# Designing an antibody Fv against a DUF7662 domain

The target is a DUF7662 domain-containing protein from Geodermatophilaceae: MSKYDPLEQWLRDPRRGDEATLGFADVEELLGASLPASAGRHRAWWANDPTHVHARAWLHAGWVVDAVDQRSLRVRFRRAA

The starting Fv is: VH: QVQLVQSGAEVKKPGESVKVSCKASGYTGTPIGIHWVRQAPGQGLEWMGWINTLFDMIQYNEKFKGRVTITADKSTSTAYMELSSLRSEDTAVYYCARLASGREYWGQGTTVTVSS VL: DIQMTQSPSSLSASVGDRVTITCKASQNIDDDLAWYQQKPGKAPKLLISSASTLQSGVPSRFSGSGSGTDFTLTISSLQPEDFATYFCQQDASSTNTFGQGTKVEIK

Predicted starting complex, target first:
Amino acid sequence: MSKYDPLEQWLRDPRRGDEATLGFADVEELLGASLPASAGRHRAWWANDPTHVHARAWLHAGWVVDAVDQRSLRVRFRRAA
Amino acid sequence: QVQLVQSGAEVKKPGESVKVSCKASGYTGTPIGIHWVRQAPGQGLEWMGWINTLFDMIQYNEKFKGRVTITADKSTSTAYMELSSLRSEDTAVYYCARLASGREYWGQGTTVTVSS
Amino acid sequence: DIQMTQSPSSLSASVGDRVTITCKASQNIDDDLAWYQQKPGKAPKLLISSASTLQSGVPSRFSGSGSGTDFTLTISSLQPEDFATYFCQQDASSTNTFGQGTKVEIK
């Protein structure tokens, strides 16, 4: 069980639209856990790379990250098809 | 100031259930996100599960195999943890906690004693 | 499951001492490691998140370091209020992942 499973579950909800923008604090509330320092420091942490456990959460839900802003601490997810 | 206030101590027999409440105060407009963690005497902390009513998320530690039920009442900002089929090894202090956003708030703890 | 092993299980120290507590994860958890302080009869208090991020209101004599599997909490100059039990917690999975604790006692 990954700490990112709540994000996958949330994105899999069919009532969700095609785009979701969350502050990093909202993501932490959703996960029930802190994001790692790398999420704030390294844009590559948000890459749509299936070798990363956290990326598999949104990728397996059928979504991608299409924008991240580490200054305003926000991330945008979009349905992948 | 955010505070988490838990219900009082409970003494139970094996096979019974216990329901612990955790009332959050000092929130403004934010649904609760509450973890439940227990600590047996002289032992470390054990995560039991989590509920977040903002995102409609619930997760449980599979170790408890359906013995734990976590619920919340948004209108009273209160979370509940119910543990059923109690055993003597469930004797512990049970904590509710908010563990996100880089700042933590813990309830005062609820002692549950299970003895025959 | 990710196991967290702390050492030592207890230690005795004097006010002013430098104290070092270690925590080892059974597998790589990157920097998903928190340190807690707990005094008898009280709830745990978060000191450090993400292995090294000091929480607001926590004195600067506390520091954390490490990544991967090996982590260290350091108290640079022990104060009377620091006699407590310290726990690490891994935050890489959602389940059951606190260390067993290290009790710091007055010498």

Numbering is sequential along each chain. Binder residues are marked VH or VL, and unmarked residues are the target's. The site includes a basic spot at Lys3, a nonpolar patch of Pro6, Trp10 and Leu30, the acidic helical pair Glu28 and Glu29, and a stretch of mostly loop from Gly32 to Ser38.

All structures and outcomes here are computed, so every statement about binding is a prediction rather than a measurement.

## Trial 1

VH glycine 33 goes to arginine, VH alanine 100 to proline, and VL serine 93 to isoleucine. VH Gly33 grazes Glu29, VH Ala100 rests against it, and VL Ser93 brushes Met1 and Lys3.

Predicted binding is probably looser than for the incumbent, the best design so far. The model cannot place the variant reliably, so no single change can be blamed.

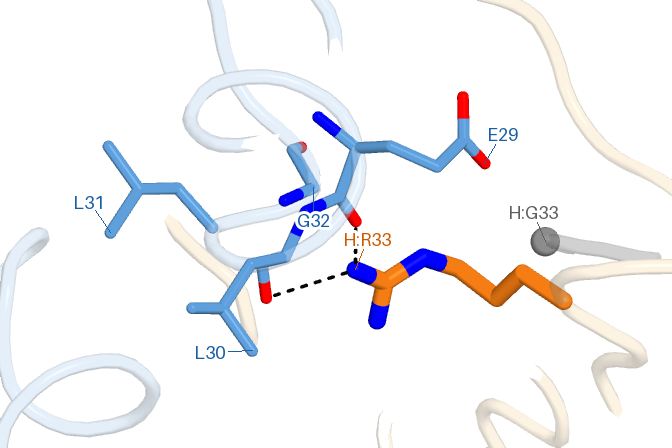
VH glycine 33 to arginine near Glu29 and Leu30, with the old side chain gray, the new one orange and target residues blue. Throughout, dashed lines are the polar contacts of just the one model drawn; the description keeps to bonds found in a majority of the models.

## Trial 2

The change is VL aspartate 31 to glutamate, in CDR-L1. The aspartate lightly touches Pro36, Ala37 and Ser38.

With this change, engagement is expected to be preserved, and the incumbent stays. The longer acid finds no lasting partner, and VH Met57 loses contact with Leu30 at no evident cost.

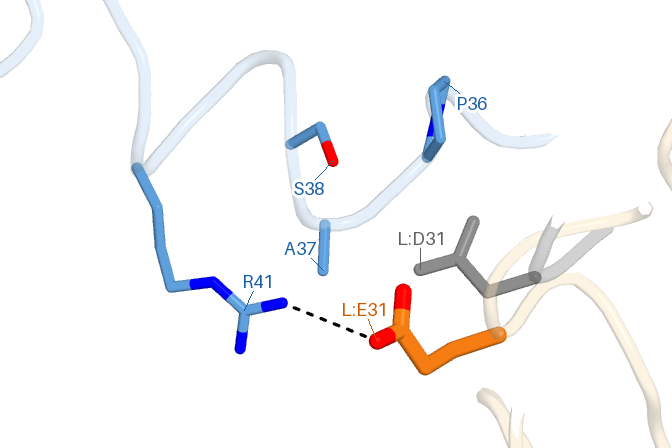
VL aspartate 31 to glutamate, with Pro36, Ala37, Ser38 and Arg41.

## Trial 3

In CDR-H3, VH serine 101 goes to alanine. The serine skims Ala25, Glu28 and Glu29.

Against the incumbent, alanine likely ties on predicted binding and is not kept. It only grazes Glu28 and Ser34, and the tie suggests that the hydroxyl contributes little.

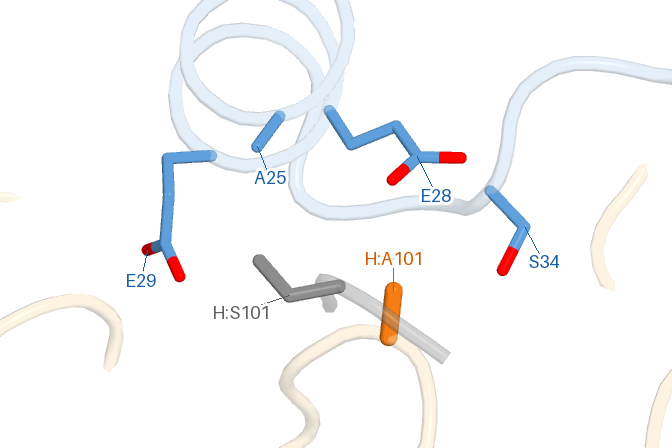
VH serine 101 to alanine, with Ala25, Glu28, Glu29 and Ser34.

## Trial 4

VL aspartate 32, which forms a salt bridge from CDR-L1 to Lys3, changes to tryptophan.

The variant is predicted to bind more loosely than the incumbent and has no dependable pose. Losing the charge pair may be responsible, as may the bulk of the indole.

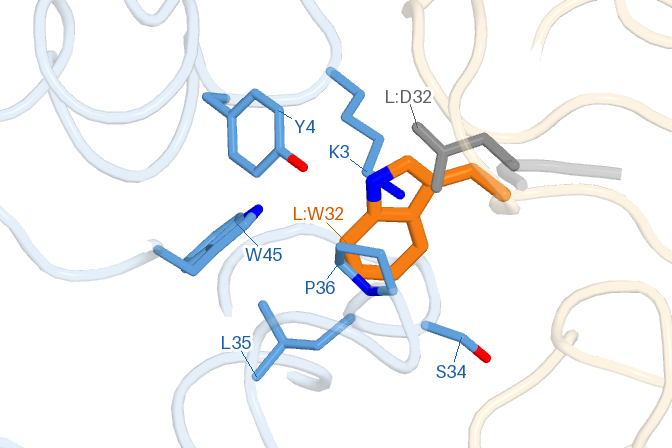
VL aspartate 32 to tryptophan, laid onto the earlier design's pose near Lys3, Tyr4 and Pro36.

## Trial 5

In CDR-L2, VL serine 50 goes to phenylalanine. The serine just reaches Pro36 and Ala37.

If the binder takes on this ring, its modeled engagement is likely impaired. No reliable placement emerges, though one possibility is that the target's loop leaves too little room for a large side chain.

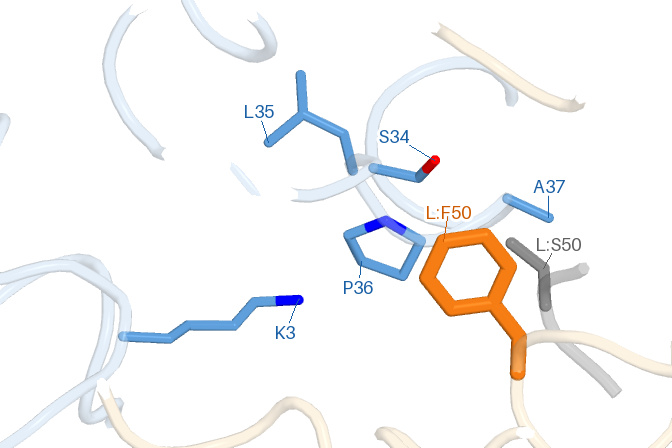
VL serine 50 to phenylalanine, with Ser34, Leu35, Pro36 and Ala37.

## Trial 6

VH asparagine 52 goes to isoleucine, VH alanine 100 to leucine, and VL serine 94 to glutamate. VH Asn52 hydrogen-bonds to the Glu29 backbone, VH Ala100 leans on Glu29, and VL Ser94 brushes Met1, Ser2 and Lys3.

Against the incumbent, the combination likely loses on predicted binding. Its pose is uncertain. An isoleucine side chain cannot make asparagine's hydrogen bond, but this trial does not separate the three changes.

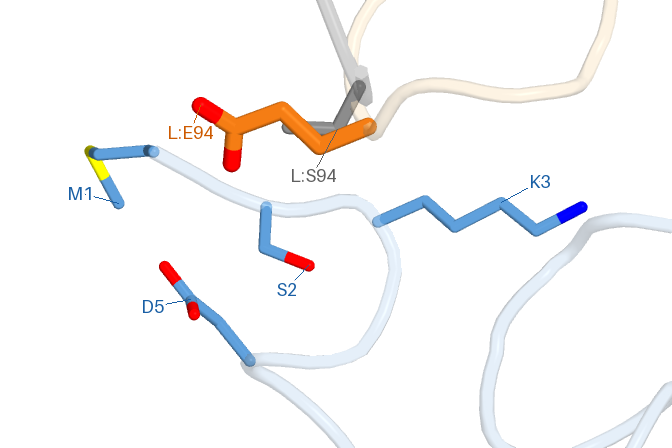
VL serine 94 to glutamate, with Met1, Ser2, Lys3 and Asp5.

## Trial 7

In CDR-L3, VL aspartate 91 goes to threonine. The aspartate holds Lys3 through a salt bridge, packing and a backbone hydrogen bond.

Predicted binding is probably indistinguishable from the incumbent's, so aspartate stays. Threonine makes only glancing contact with Lys3 and Ala33. VL Asp32 also pairs with the lysine, which may make a second acid dispensable.

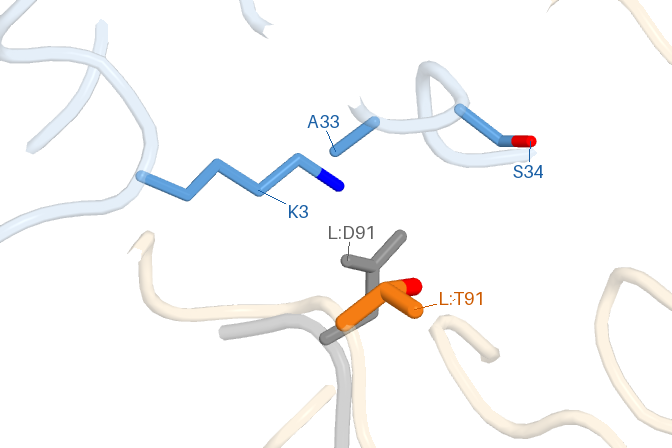
VL aspartate 91 to threonine, with Lys3, Ala33 and Ser34.

## Trial 8

VH phenylalanine 55 goes to tryptophan, VH serine 101 to asparagine, and VL serine 94 to valine. VH Phe55 lies against Trp10, Asp26, Glu29 and Leu30, while both serines make only marginal contact.

With these changes, engagement is expected to suffer. The model settles on no trustworthy pose, so contacts cannot explain the result.

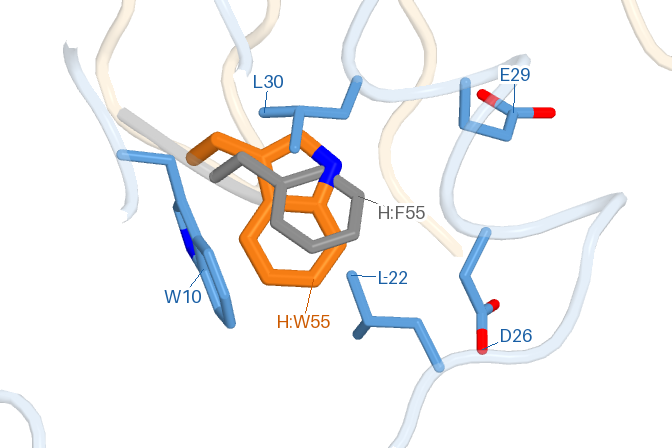
VH phenylalanine 55 to tryptophan, with Trp10, Asp26, Glu29 and Leu30.

## Trial 9

VH alanine 100 goes to leucine, this time alone. The alanine, in CDR-H3, packs only against Glu29.

Leucine wins on predicted binding by a wide margin, and this design becomes the incumbent. It reaches Glu28, Glu29 and Ala33, probably burying more surface along the glutamates' nonpolar stems and the adjoining loop. VH Asn52 gains a hydrogen bond to Glu29, while VH His35 stops packing against Gly32. The loss in trial 6 therefore probably involves the accompanying changes.

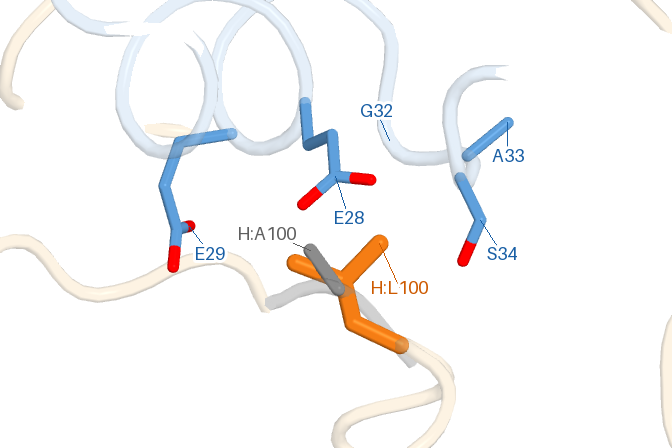
VH alanine 100 to leucine, with Glu28, Glu29, Gly32 and Ala33.

## Trial 10

In CDR-H3, VH arginine 103 goes to glutamate. The arginine grazes Glu28 and Glu29.

Computed binding is probably level with the incumbent's, and arginine stays. The new acid sits near the like charge of Glu29, so the contacts do not explain the tie.

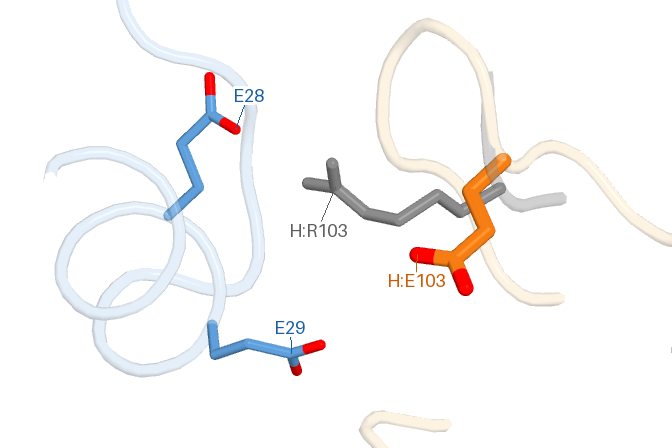
VH arginine 103 to glutamate, with Glu28 and Glu29.

## Trial 11

In CDR-H2, VH asparagine 52 goes to histidine. The asparagine hydrogen-bonds to Glu29, including its backbone.

If the binder takes on histidine, its engagement is predicted to weaken. The ring meets Pro6 and hydrogen-bonds to the Leu30 backbone, and the pose shifts. VH Phe55 trades Asp26 for Pro6 and Gln9, VH Met57 reaches Asp5, and VH Trp50 loses Leu30 and Leu31. The lost packing and Glu29 bonds may outweigh the gains.

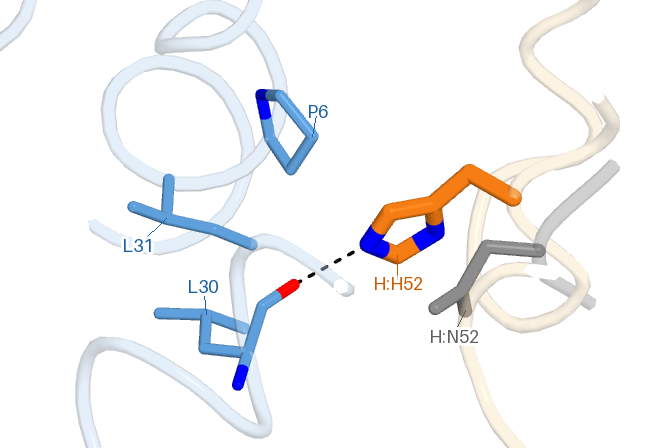
VH asparagine 52 to histidine near Pro6, Leu30 and Leu31, with the old binder laid onto the new pose.

## Trial 12

VH asparagine 52, still bonded to Glu29 in the incumbent, changes to arginine.

Arginine likely loses heavily on predicted binding, and the variant cannot be placed with confidence. Although a positive charge might seem to suit Glu29, this result and the histidine one suggest that the position needs a compact side chain.

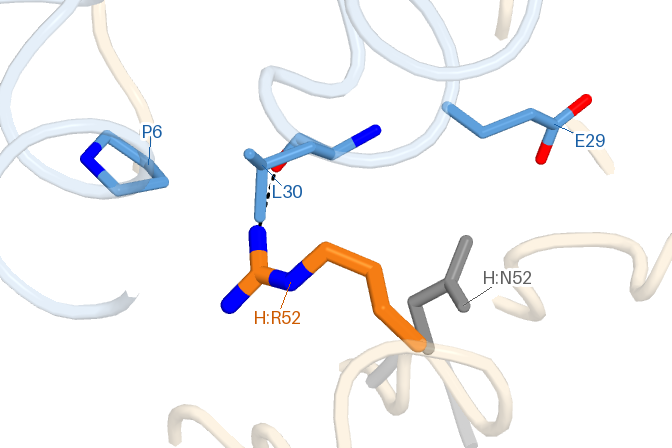
VH asparagine 52 to arginine, with Pro6, Glu29 and Leu30.

## Trial 13

VH leucine 100, which covers Glu28, Glu29 and Ala33, changes to glutamate.

Modeled binding is probably far looser than the incumbent's. Glutamate retains packing only with Glu28 and brings its charge close to both target acids. Repulsion and lost nonpolar contact are the likely causes. The same charge may be tolerated at VH 103 because that position is less closely packed.

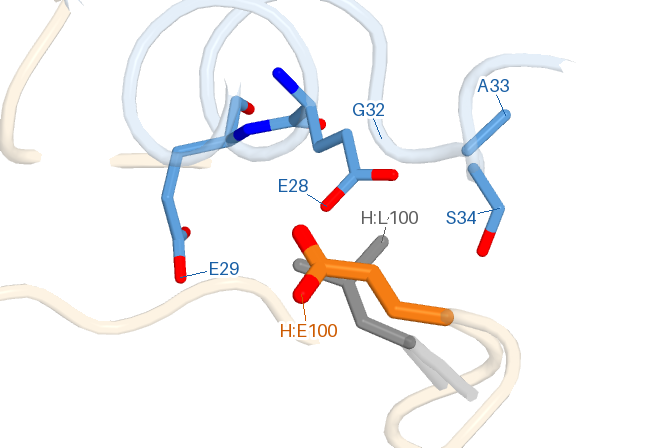
VH leucine 100 to glutamate, with Glu28, Glu29 and Ala33.

## Trial 14

In CDR-H2, VH phenylalanine 55 goes to tryptophan, now alone. The phenylalanine contacts Trp10, Asp26, Glu29 and Leu30.

With tryptophan, engagement is expected to be impaired. The indole keeps only Trp10 and Leu30, and VH Asn52 loses a hydrogen bond to Glu29, although VL Asp91 gains a backbone bond to Lys3. The larger ring seems to fit the patch less well.

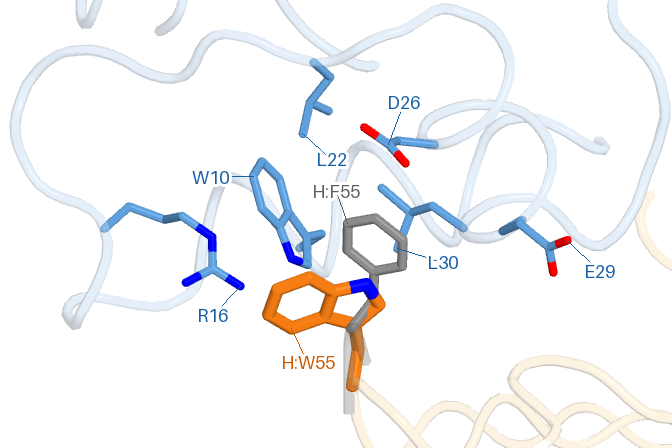
VH phenylalanine 55 to tryptophan, with Trp10, Arg16, Leu22 and Leu30.

## Trial 15

VH phenylalanine 55, spanning the same Trp10, Asp26, Glu29 and Leu30, changes to isoleucine.

Isoleucine likely wins on predicted binding and is carried forward. It nestles against Pro6, Gln9, Trp10 and Leu30, with a backbone hydrogen bond to Gln9. VH Asn52 exchanges its Glu29 bonds for one to the Leu30 backbone, VH Met57 gains Asp5, VH Gln59 gains Met1, and VH Trp50 loses Leu30.

The smaller, branched side chain may let CDR-H2 settle against the helix bearing Pro6 and Gln9. Several of these shifts also occur in trial 11, so losing the Glu29 bonds is unlikely to explain that outcome alone.

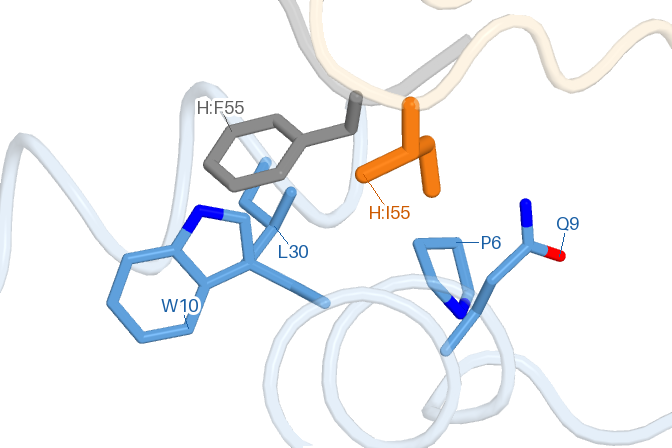
VH phenylalanine 55 to isoleucine near Pro6, Gln9, Trp10 and Leu30, with the old binder laid onto the new pose.

## Trial 16

In CDR-L1, VL isoleucine 29 goes to valine, VL aspartate 30 to tyrosine, and VL aspartate 31 to glutamate. The first two have no persistent target contact, and VL Asp31 brushes Pro36 and Ala37.

The variant is predicted to bind more tightly and becomes the incumbent. VL Glu31 rests on Pro36 and hydrogen-bonds to the side chain and backbone of Ser38, while VL Val29 and VL Tyr30 find no stable partner. Glutamate's extra reach may help, but alone it only ties in trial 2. Its new neighbors or the intervening VH changes may position it, so the credit belongs to the group.

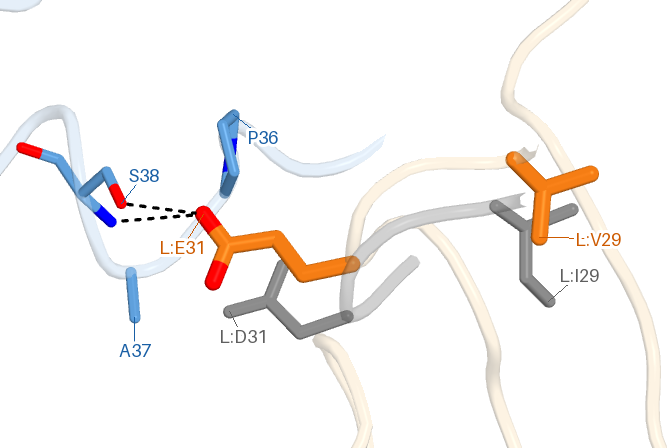
VL aspartate 31 to glutamate and VL isoleucine 29 to valine, with Pro36, Ala37 and Ser38.

## The resulting design

The best design carries VH Ile55 and VH Leu100 with VL Val29, VL Tyr30 and VL Glu31. Its interface is modeled with confidence, and its predicted binding is far better than the starting Fv's.

Its sequence is: VH: QVQLVQSGAEVKKPGESVKVSCKASGYTGTPIGIHWVRQAPGQGLEWMGWINTLIDMIQYNEKFKGRVTITADKSTSTAYMELSSLRSEDTAVYYCARLLSGREYWGQGTTVTVSS VL: DIQMTQSPSSLSASVGDRVTITCKASQNVYEDLAWYQQKPGKAPKLLISSASTLQSGVPSRFSGSGSGTDFTLTISSLQPEDFATYFCQQDASSTNTFGQGTKVEIK

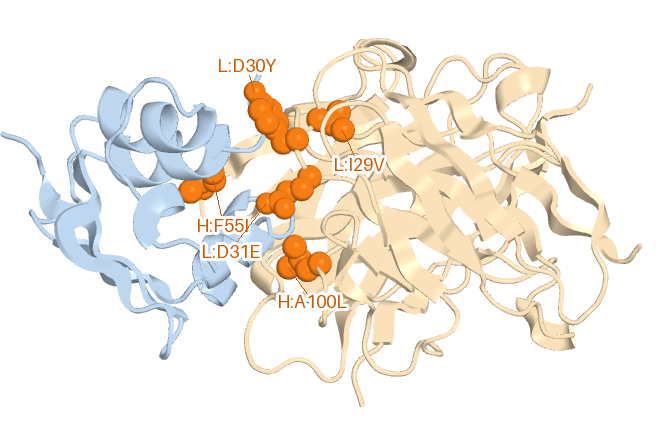
The whole final complex, with the target pale blue, the binder pale orange and side chains that differ from the start as orange spheres.

## What this target wants

The predictions favor medium-sized aliphatic side chains at two positions: leucine at VH 100, across Glu28, Glu29, Gly32 and Ala33, and isoleucine at VH 55, on the Pro6, Trp10 and Leu30 patch. Nearby, they favor a compact asparagine at VH 52 to bond with the target backbone. VH Trp50 and VH Met57 add packing and VH His35 bonds to Gly32, though none of these three is varied.

Charges in the final model complement the target. VL Asp32 and VL Asp91 pair with Lys3, the latter apparently replaceable, while VH Arg98 pairs with Glu29. VH Arg103 bridges to Glu28 and Glu29, but its only trial comes while it scarcely touches them. At the site's edge, the predictions favor VL Glu31 reaching Ser38, together with its changed neighbors.

They disfavor an acid at VH 100, histidine or arginine at VH 52, tryptophan at VH 55 or VL 32, and phenylalanine at VL 50.